User: I have an antibody Fv, a VH and VL pair, posed against a RES domain-containing protein from Cyanobacteriota. Residues are numbered sequentially along each chain.
Target: MGTAFSNPRLLRFSDHGAPYRGHWVIYAASQADGYAACHEVCEHGHSLQVVEQRQLPNALEARRFSTHLILHGWTPDEVHSDQGYSLLGA
Starting design: VH: EVQLVESGGGLVQPGGSLRLSCAASGFTISDYPIHWVRQAPGKGLEWVARITLELGNTRYADSVKGRFTISADTSKNTAYLQMNSLRAEDTAVYYCAKADSEYSEEITVVWGQGTLVTVSS VL: DIQMTQSPSSLSASVGDRVTITCRASQDNPLSFLNFWAWYQQKPGKAPKLLIYWEKDLQSGVPSRFSGSGSGTDFTLTISSLQPEDFATYYCQQYGSNRWTFGQGTKVEIK

Predicted starting complex, target first:
């Protein structure tokens, strides 16, 4: 669980209609683990909690997951590099 | 086999109300956003509303906000569009639609056949 | 909010012609316009049919004479050699925001 948080963030997705549901964040690939996508929620009075995590072995799978998030109502609201843009199909 | 079937259209007077249904089969509506899109006779497509049960939210076009309410009943696998304070310009064929990639390279969009709403005195 | 304007609103063409339809979007959020474009074909009495998504990717079963391209807020559908079954109305769509936005449509008619 902790390895996903140590890598640079590439993309963040939010639900503007329900901000309390947190964010999906895609982190940069490591050589060993590929990309990680984490659903992160900040509970009242507590630190960030990862409520769901997915391992995405390559950029194609990360882009597919980004597409899934968009079609399911998540909106990209942070892009942190050219790598992040490429996961949105750029 | 993924399918959407709209129902509940008909003739209604201005100021009236109508509820449309979008019955889903072949998938669970709580797992996917459901959209309503309308098309006035001889006119183009206009997005109306979305419900995203997994996020617990709804979105509306400005033209219908405050008058229309989208909802769903997961036990019936059905989405609804409650239309109040209807106007002549709401006359249209109403479609429900589902878009998804299913974690593939290809996007799919499933449309119902549509249900006609006519708002006329 | 985002507004989508298609050009032309209608055109007449012969079988074999090259047809180009252009769509232009207003911008509220540049991130919402990145590659999140689709094109639909609609025939009378039928639901729309998805042709192109991600700006230029063809849906399965769509002939290669259809192609999409774009830059910034301007997007183009091209039919390289018009066939009898291509006479229909075409809509552009943006889907990368919290809502879907459609162009007003372009009717392609037999000359």
């Amino acid at each position: 669980m902790g390895t996903a948080f140590s890598n640079p963030r590439l993309l963040r997705f939010s639900d503007h209609g329900a901000p309390y549901r947190g964010h999906w964040v895609i982190y940069a690939a490591s050589q060993a683990d590929g990309y990680a996508a984490c659903h992160e929620v900040c509970e009242h009075g507590h630190s960030l909690q990862v409520v769901e995590q997915r391992q995405l072995p390559n950029a194609l799978e990360a882009r597919r997951f980004s597409t899934h998030l968009i079609l399911h109502g998540w909106t990209p609201d942070e892009v942190h590099s050219d790598q992040g843009y490429s996961l949105l199909g750029a | 086999e993924v399918q959407l079937v709209e129902s509940g259209g008909g003739l209604v007077q201005p100021g009236g109300s109508l509820r449309l249904s979008c019955a889903a089969s072949g998938f669970t509506i709580s797992d996917y956003p459901i959209h309503w899109v309308r098309q006035a006779p001889g006119k183009g497509l206009e997005w109306v509303a979305r419900i995203t049960l997994e996020l617990g939210n709804t979105r509306y076009a400005d033209s219908v906000k405050g008058r229309f309410t989208i909802s769903a009943d997961t036990s019936k696998n059905t989405a609804y569009l409650q239309m109040n304070s209807l106007r002549a310009e709401d006359t249209a064929v109403y479609y429900c639609a589902k878009a998804d990639s299913e974690y593939s390279e290809e996007i799919t969009v499933v449309w119902g056949q549509g249900t006609l709403v006519t708002v006329s005195s | 909010d985002i507004q989508m304007t298609q050009s032309p609103s209608s055109l007449s063409a012969s079988v074999g012609d090259r047809v180009t339809i252009t769509c232009r979007a207003s911008q509220d959020n540049p991130l919402s316009f990145l590659n999140f474009w689709a094109w639909y074909q609609q025939k009378p009495g039928k639901a729309p049919k998805l042709l192109i998504y991600w700006e230029k990717d063809l849906q399965s079963g769509v002939p290669s004479r259809f192609s999409g391209s774009g830059s910034g807020t301007d997007f183009t559908l091209t039919i390289s050699s018009l066939q009898p079954e291509d006479f229909a109305t075409y809509y552009c769509q943006q889907y990368g925001s919290n809502r879907w936005t459609f162009g007003q449509g372009t009717k392609v008619e037999i000359k």
How does this design sit on the target?

Expert: Both the structures and the effects on binding are computer estimates; nothing here has been tested at the bench. In the model, VH gathers around target His72: Tyr32 and Pro33 lie against it, while Glu54 and Asp100 hydrogen-bond to it. Leu55 in CDR-H2 rests on target Arg21 and Trp74. CDR-H3 reaches along a target helix, with Glu105 pairing with Arg64 and Ile107 lying on Thr67 and Leu71. VL covers a greasier area: Leu34 meets target Tyr85, Phe36 meets Ile70, Pro76 and Leu88, and Trp54 meets Thr67 and Leu88.

User: Take VH Arg50 to Lys, in CDR-H2. Should I expect it to leave binding to the target intact, or change it?

Expert: Leave it intact, by prediction. Arg50 only grazes target Gly73, and Lys50 does the same. The swap keeps the positive charge, and glycine has no side chain for either to engage, which probably explains the small effect. VL Trp54 loses its contact with target Gly89, at no visible cost. The parent stays as it is.

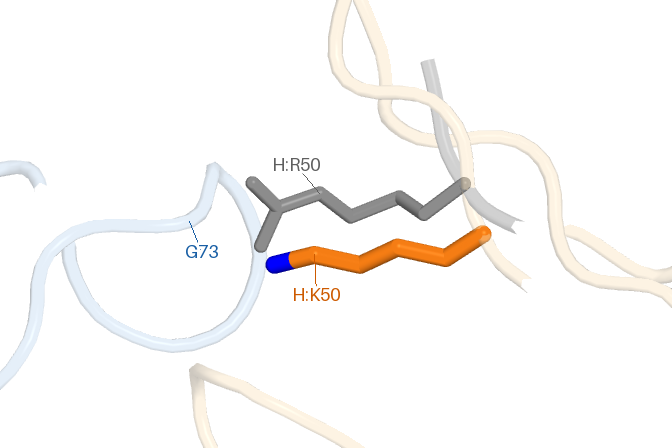
VH Arg50 to Lys beside target Gly73, with the old side chain in gray, the new one in orange and the target in blue. In every panel, a dashed line is a polar contact in that particular model; the discussion ignores those that don't recur across predictions.

User: Now two edits together: VH Leu55 to Phe and VL Gly96 to Trp. Does that variant gain or lose affinity for the target?

Expert: It loses affinity, and the predicted drop is large. In the parent, Leu55 sits on target Arg21 and Trp74, while Gly96, in CDR-L3, lightly touches Ile70 and Pro76. The model gives no trustworthy placement for the double variant, so its new contacts can't be read. A large Trp replacing a bare glycine may simply not fit, but this design can't separate the two edits. Neither is kept.

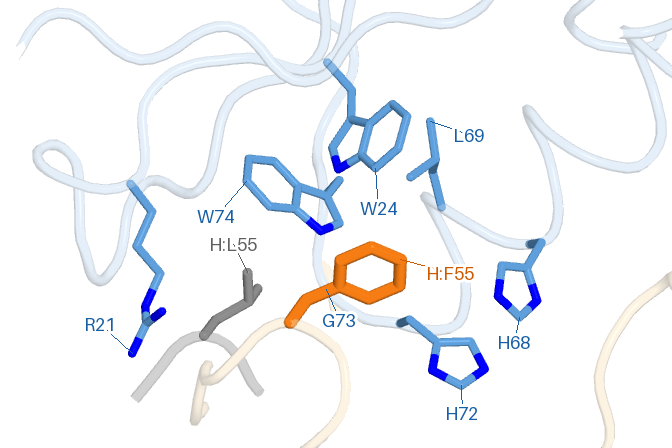
VH Leu55 to Phe, drawn near target Arg21, His72 and Trp74.

User: What about VL Gly96 to Lys alone? Does it improve or worsen binding?

Expert: It worsens it, according to the prediction. Gly96 has only a light touch on target Ile70 and Pro76, and with Lys96 the model again finds no placement it can trust. My inference is that a long, charged chain is a poor neighbor for greasy Ile70. The parent keeps Gly96.

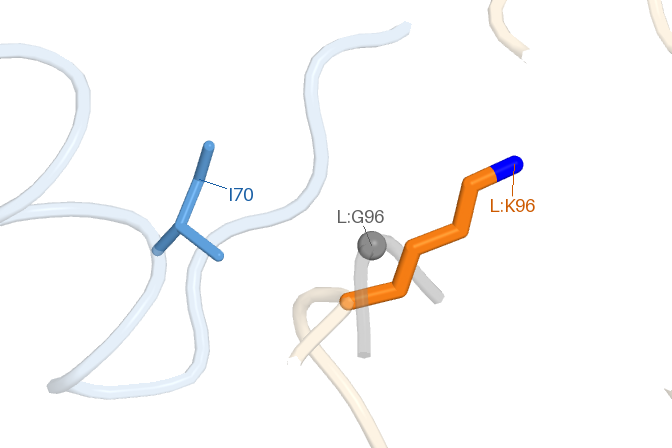
VL Gly96 to Lys, drawn near target Ile70.

User: Back in CDR-H2, consider VH Gly56 to Lys. What is the expected outcome relative to the parent?

Expert: Likely comparable to the parent. Gly56 has no lasting contact with the target, and Lys56 just reaches Arg21. Both side chains are positively charged, so there is little reason to expect an attraction there. VH Tyr32 loses its contact with target His72 in this model, yet the predicted binding hardly moves. The edit is not carried forward.

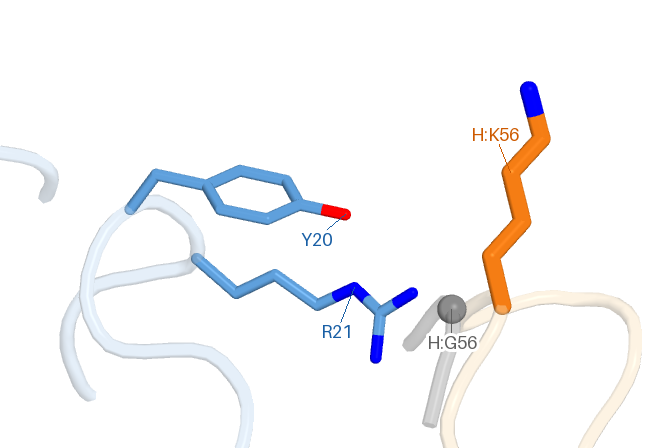
VH Gly56 to Lys, with target Tyr20 and Arg21.

User: In CDR-L3, is it true that VL Ser97 to Pro would leave binding unaffected?

Expert: No, binding would rise, by prediction, and Pro97 goes into the parent. Ser97 merely brushes target Thr75, whereas Pro97 lies against Ile70, Gly73 and Thr75. A less polar side chain plausibly suits Ile70 better. The whole pose also shifts. VH Ala99 now meets target Leu71 and the VH Ser101 side chain hydrogen-bonds to the backbone of His68, while VH Ile107 leaves Leu71 and VL Phe36 and Trp54 leave Leu88. The gain therefore can't be pinned on the proline's own contacts alone.

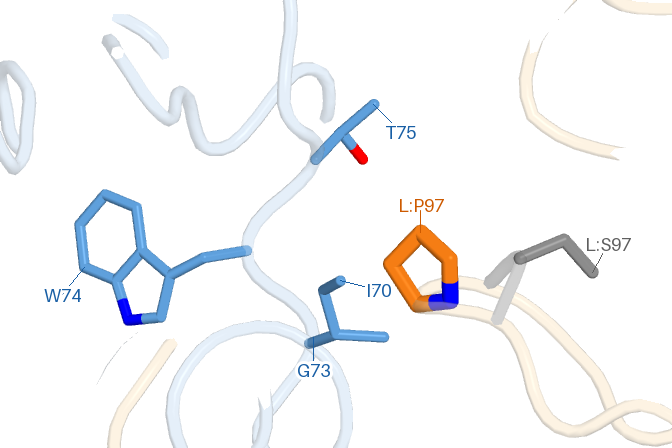
VL Ser97 to Pro, with target Ile70, Gly73, Trp74 and Thr75 and the old binder laid onto the new pose.

User: On that new parent, what would VH Pro33 to Leu, in CDR-H1, do to target engagement?

Expert: Probably weaken it. That is not obvious from the contacts: Pro33 touches target His72, while Leu33 touches Leu71, His72 and Gly73. VH Asn57 also reaches Gly17, and Asp100 hydrogen-bonds to His72. On the other side, VH Ala99 leaves Leu71, and Ser101 bonds to His68 through its backbone instead of its side chain. These changes don't clearly account for the predicted loss. Pro33 stays.

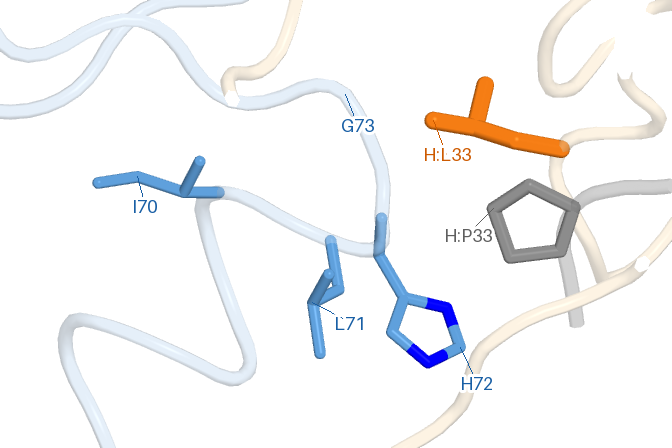
VH Pro33 to Leu, with target Ile70, Leu71, His72 and Gly73.

User: Two neighbors in CDR-L3 now: VL Gly96 to Arg and VL Pro97 to Ser. Should I expect binding to stay intact, or change?

Expert: Change, for the worse, and the predicted loss is large. Gly96 grazes target Ile70, and Pro97 covers Ile70, Gly73 and Thr75. With both edits, no reliable pose emerges. Arg96 would put bulk and charge near a greasy residue, and Ser97 gives up the proline, so either could contribute; the pair doesn't say how much. The parent is unchanged.

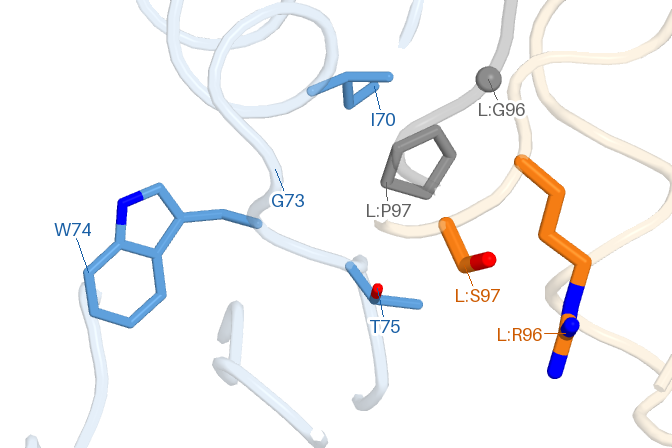
VL Gly96 to Arg and Pro97 to Ser, with target Ile70, Gly73, Trp74 and Thr75.

User: And VL Pro97 to Val? Does this variant gain or lose affinity?

Expert: It loses affinity in the prediction. Val97 sits on target Pro76 and gives up Ile70, Gly73 and Thr75. Elsewhere, VH Pro33 gains Leu71 and VH Glu105 forms a salt bridge with Arg64, but VH Ser101 loses its hydrogen bond to the His68 backbone. Valine is greasy too, so greasiness alone doesn't seem to be enough at this position. Pro97 remains.

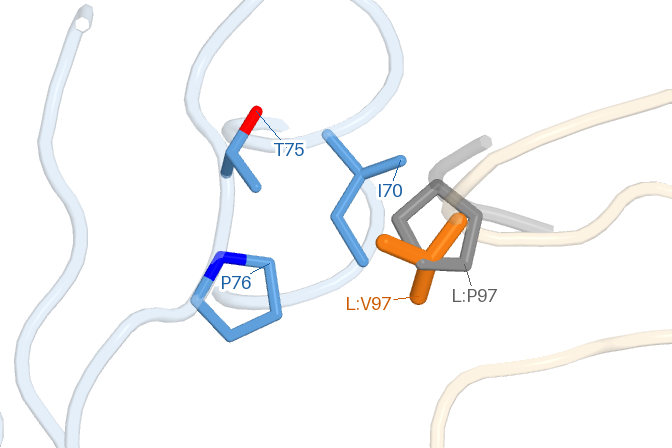
VL Pro97 to Val, with target Ile70, Thr75 and Pro76 and the old binder laid onto the new pose.

User: Suppose VH Ser101 becomes Thr and VL Pro97 becomes Tyr. Does the pair improve or worsen binding?

Expert: It worsens it, with a large predicted loss. Ser101, in CDR-H3, rests on target Thr67 and its side chain hydrogen-bonds to the His68 backbone; Pro97 has the contacts already described. The variant has no dependable pose, so the contacts can't show what fails. Tyr97 is much larger than proline and may crowd the site, but Thr101 can't be cleared of blame. Neither edit is kept.

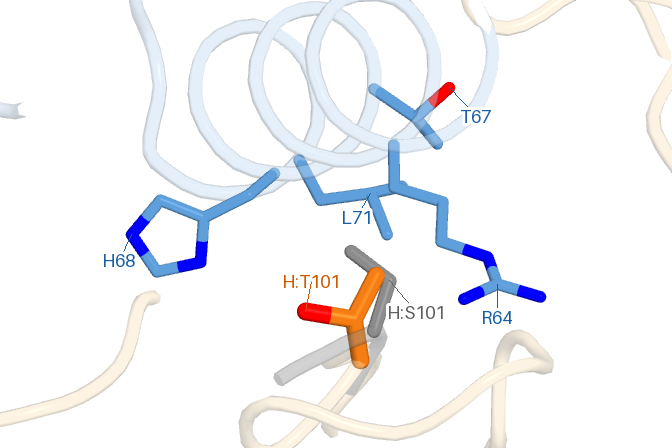
VH Ser101 to Thr, with target Arg64, Thr67, His68 and Leu71.

User: Try VH Pro33 to Leu again, now with VL Asn98 to Ser. What is the expected outcome relative to the parent?

Expert: Likely impaired, and by a wide margin. Leu33 touches target Leu71 and His72, and Ser98 grazes Thr75 just as Asn98 did. The other shifts match those seen with Leu33 alone, including the lost contact between VH Ala99 and Leu71. Leu33 alone is already predicted to be worse, though less severely, so Ser98 may add to the harm. The contacts don't show how. The parent stands.

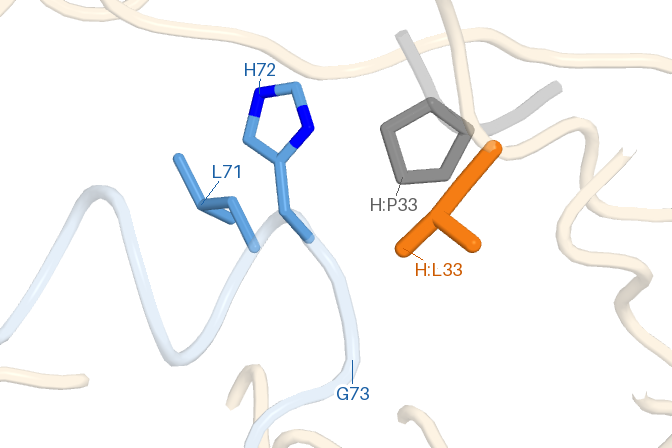
VH Pro33 to Leu in the paired design, with target Leu71, His72 and Gly73.

User: Over in CDR-L1, is it true that VL Asn35 to Leu would leave binding unaffected?

Expert: No, binding would rise, the model predicts, and Leu35 joins the parent. Asn35 only skims target Arg63, Leu88 and Gly89. Leu35 lies on Ile70 and Pro76 instead. Trading a polar side chain for a greasy one probably suits these two apolar residues.

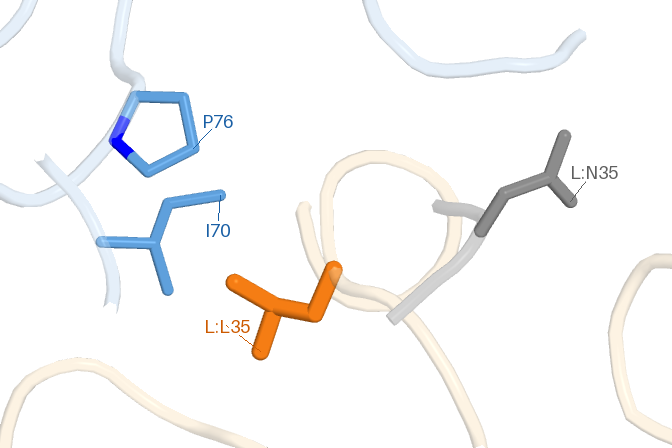
VL Asn35 to Leu, with target Ile70 and Pro76 and the old binder laid onto the new pose.

User: With Leu35 in place, what follows from VL Leu34 to Ile plus VL Trp54 to Gly?

Expert: Probably much weaker engagement. Ile34 still finds greasy company, moving from target Pro76, Val79 and Leu88 to Tyr85, Leu88 and Ala90. Trp54, in CDR-L2, covers Leu60, Arg63, Arg64 and Thr67 and hydrogen-bonds to Thr67; Gly54 holds nothing steadily. VL Leu35 also leaves Pro76, and VL Phe36 leaves Leu71. Losing the big aromatic side chain is the likelier cause, though the pair leaves that unproven. Both edits are dropped.

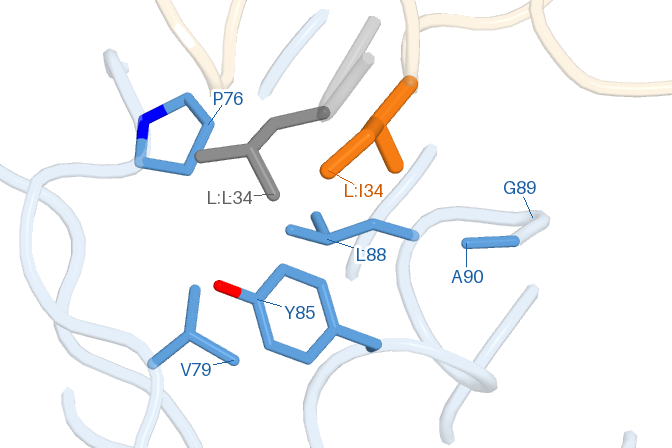
VL Leu34 to Ile, with target Pro76, Val79, Tyr85 and Leu88.

User: Another pair: VH Ser101 to Ile and VL Phe36 to Ile. Would binding stay intact, or change?

Expert: Change, for the better, by prediction, and both edits enter the parent. Ser101 has a side-chain hydrogen bond to the target Arg64 backbone. Ile101 gives that up and spreads over Arg64, Thr67, His68 and Leu71. Ile36 keeps Phe36's contacts with Thr67, Ile70 and Leu71, and VL Leu31 gains Val79. The broader greasy contact at 101 is a plausible source of the gain, but this design alone can't assign credit.

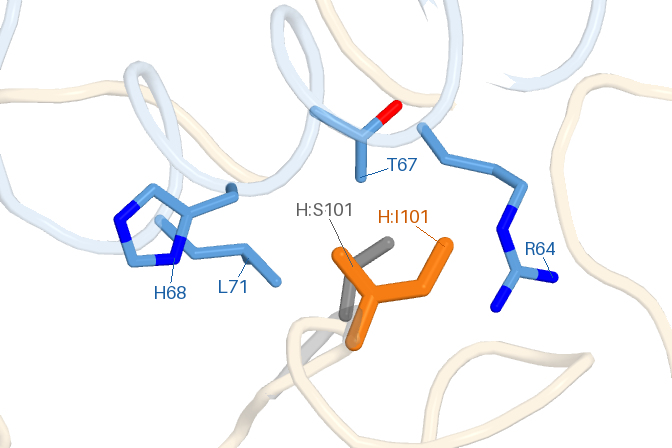
VH Ser101 to Ile, with target Arg64, Thr67, His68 and Leu71.

User: Further along CDR-H3, does VH Glu106 to Phe gain or lose affinity?

Expert: It loses affinity in the prediction. Neither Glu106 nor Phe106 has a steady contact with the target, so the cause isn't direct. The visible change is in VL, where Trp54 lets go of target Leu60 and Arg64. Why an edit at 106 should do that, the contacts don't reveal. Glu106 stays.

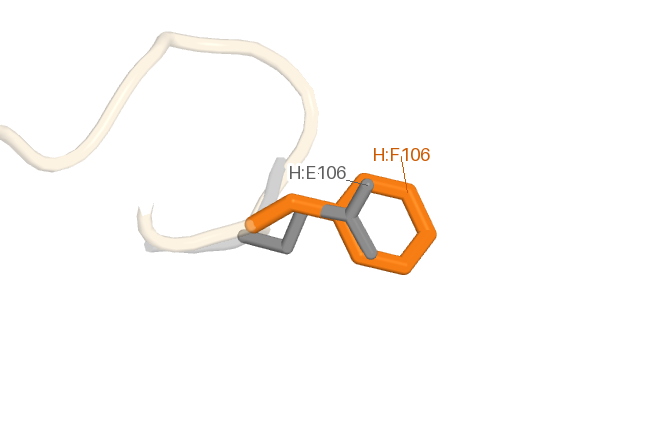
VH Glu106 to Phe, with no target residue close enough to be drawn.

User: Does VH Tyr32 to Leu, in CDR-H1, improve or worsen binding?

Expert: It worsens it, the model predicts. Tyr32 lies against target His72, while Leu32 scarcely reaches it. Leucine lacks the aromatic ring that probably suits histidine. VH Pro33 gains Leu71, Asp100 rests on His72, and the Ile101 backbone hydrogen-bonds to His68. Against that, VH Ile107 loses Thr67, and VL Leu35 loses both Ile70 and Pro76. Tyr32 is retained.

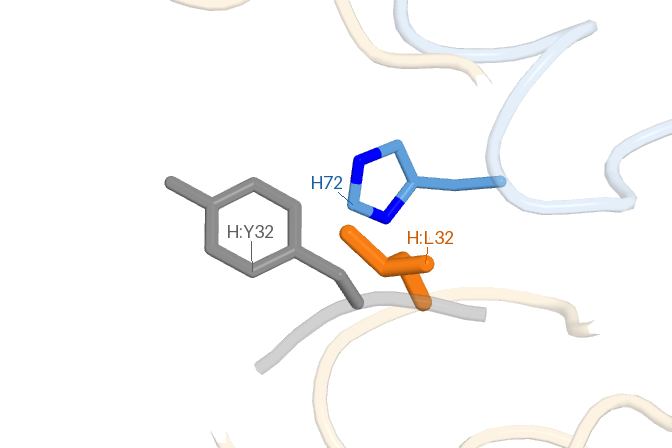
VH Tyr32 to Leu, with target His72.

User: Each chain has a residue 54. If VH Glu54 becomes Asn and VL Trp54 becomes Gln, what is the expected outcome?

Expert: Likely impaired relative to the parent. VH Glu54 only grazes target His72, and Asn54 has no steady contact. VL Trp54 gives up Leu60, Arg63, Arg64 and Thr67, and Gln54 just brushes Leu88 and Gly89. The salt bridge between VL Glu55 and target Arg63 also disappears. The smaller, non-aromatic Gln54 looks the more costly edit, though that is inferred from a pair. The parent keeps both original residues.

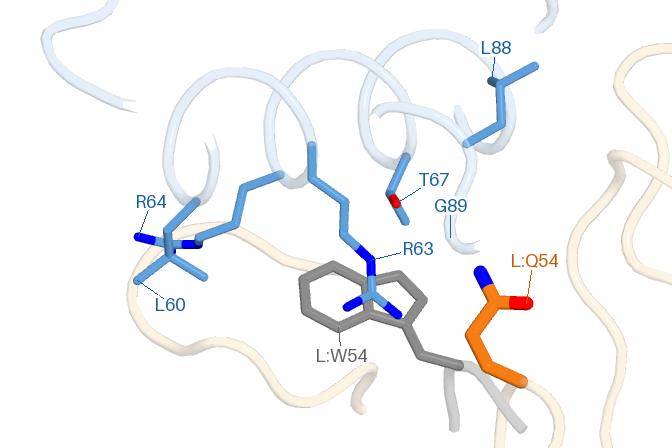
VL Trp54 to Gln, with target Leu60, Arg63, Arg64 and Thr67.

User: Now put serine back at one position: VH Ile101 to Ser, leaving VL Ile36 in place. Is binding unaffected?

Expert: No, binding would drop, and the predicted fall is large. Ser101 regains a side-chain hydrogen bond to the target His68 backbone but loses Ile101's spread over Arg64, Thr67, His68 and Leu71. VL Trp54 also leaves Leu60 and Arg64, and VL Glu55 loses its salt bridge with Arg63. This isolates position 101: in this parent, the greasy side chain appears to be worth more than the hydrogen bond. Ile101 stays.

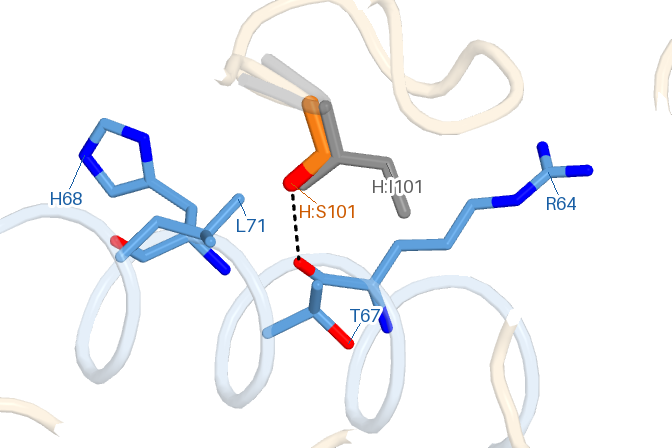
VH Ile101 to Ser, with target Arg64, Thr67, His68 and Leu71.

User: What if VH Leu55 to Phe is made by itself on this parent?

Expert: Probably no change in engagement. Leu55 touches target Asp15, Arg21 and Trp74; Phe55 touches Tyr20 and Arg21, and VH Glu105 gains Arg64. One greasy side chain replaces another, which may be why little is lost. It also hints that Trp96 did more of the damage in the earlier pair, although the parent was different then. Leu55 is kept.

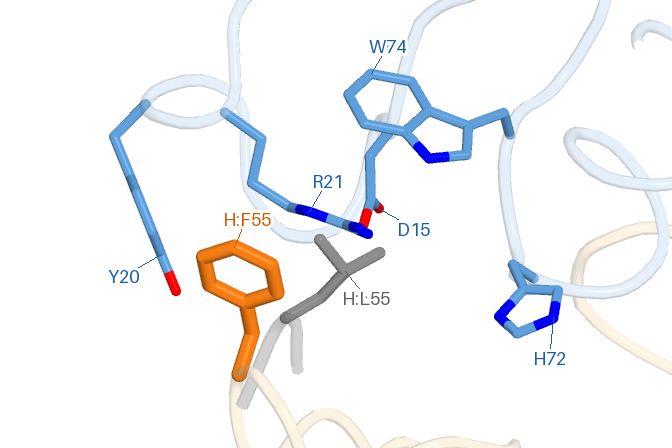
VH Leu55 to Phe, with target Asp15, Tyr20, Arg21 and Trp74.

User: So which design comes out best?

Expert: The current parent, which carries VL Ser97 to Pro, VL Asn35 to Leu, VH Ser101 to Ile and VL Phe36 to Ile. It is predicted to bind far better than the starting design, with moderate confidence in the modelled interface.
Final design: VH: EVQLVESGGGLVQPGGSLRLSCAASGFTISDYPIHWVRQAPGKGLEWVARITLELGNTRYADSVKGRFTISADTSKNTAYLQMNSLRAEDTAVYYCAKADIEYSEEITVVWGQGTLVTVSS VL: DIQMTQSPSSLSASVGDRVTITCRASQDNPLSFLLIWAWYQQKPGKAPKLLIYWEKDLQSGVPSRFSGSGSGTDFTLTISSLQPEDFATYYCQQYGPNRWTFGQGTKVEIK

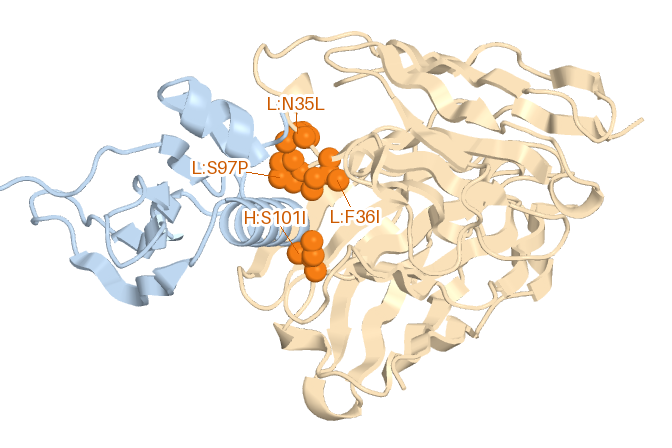
The whole final complex, with the target in pale blue, the binder in pale orange and the side chains that differ from the start as orange spheres.

User: What does this target want from a binder?

Expert: The predictions favor greasy side chains over the patch formed by target Thr67, Ile70, Leu71 and Pro76. VH 101 wants Ile rather than Ser, and VL 35 wants Leu rather than Asn. VL 36 accepts Ile, but its own share of the gain is unknown.

VL 97 favors Pro: Ser and Val are each predicted to be worse in its place, and Tyr fails in a pair. Next to it, VL 96 should stay Gly. Lys is worse alone, and Trp and Arg appear only in pairs that fare far worse.

Aromatic side chains matter at two places. VH Tyr32 should stay to face target His72, and VL Trp54 looks valuable over Leu60, Arg63, Arg64 and Thr67, though its replacements were only tried alongside other edits. Keep VH Pro33, since Leu is predicted to weaken binding despite touching more of the target, and keep VH Glu106, even though it touches nothing.

VH 50, 55 and 56 look tolerant of the single swaps tried, so they offer little leverage so far. Above all, avoid bulk or charge at VL 96, polar side chains where the target is greasy, and judging an edit by its number of contacts alone.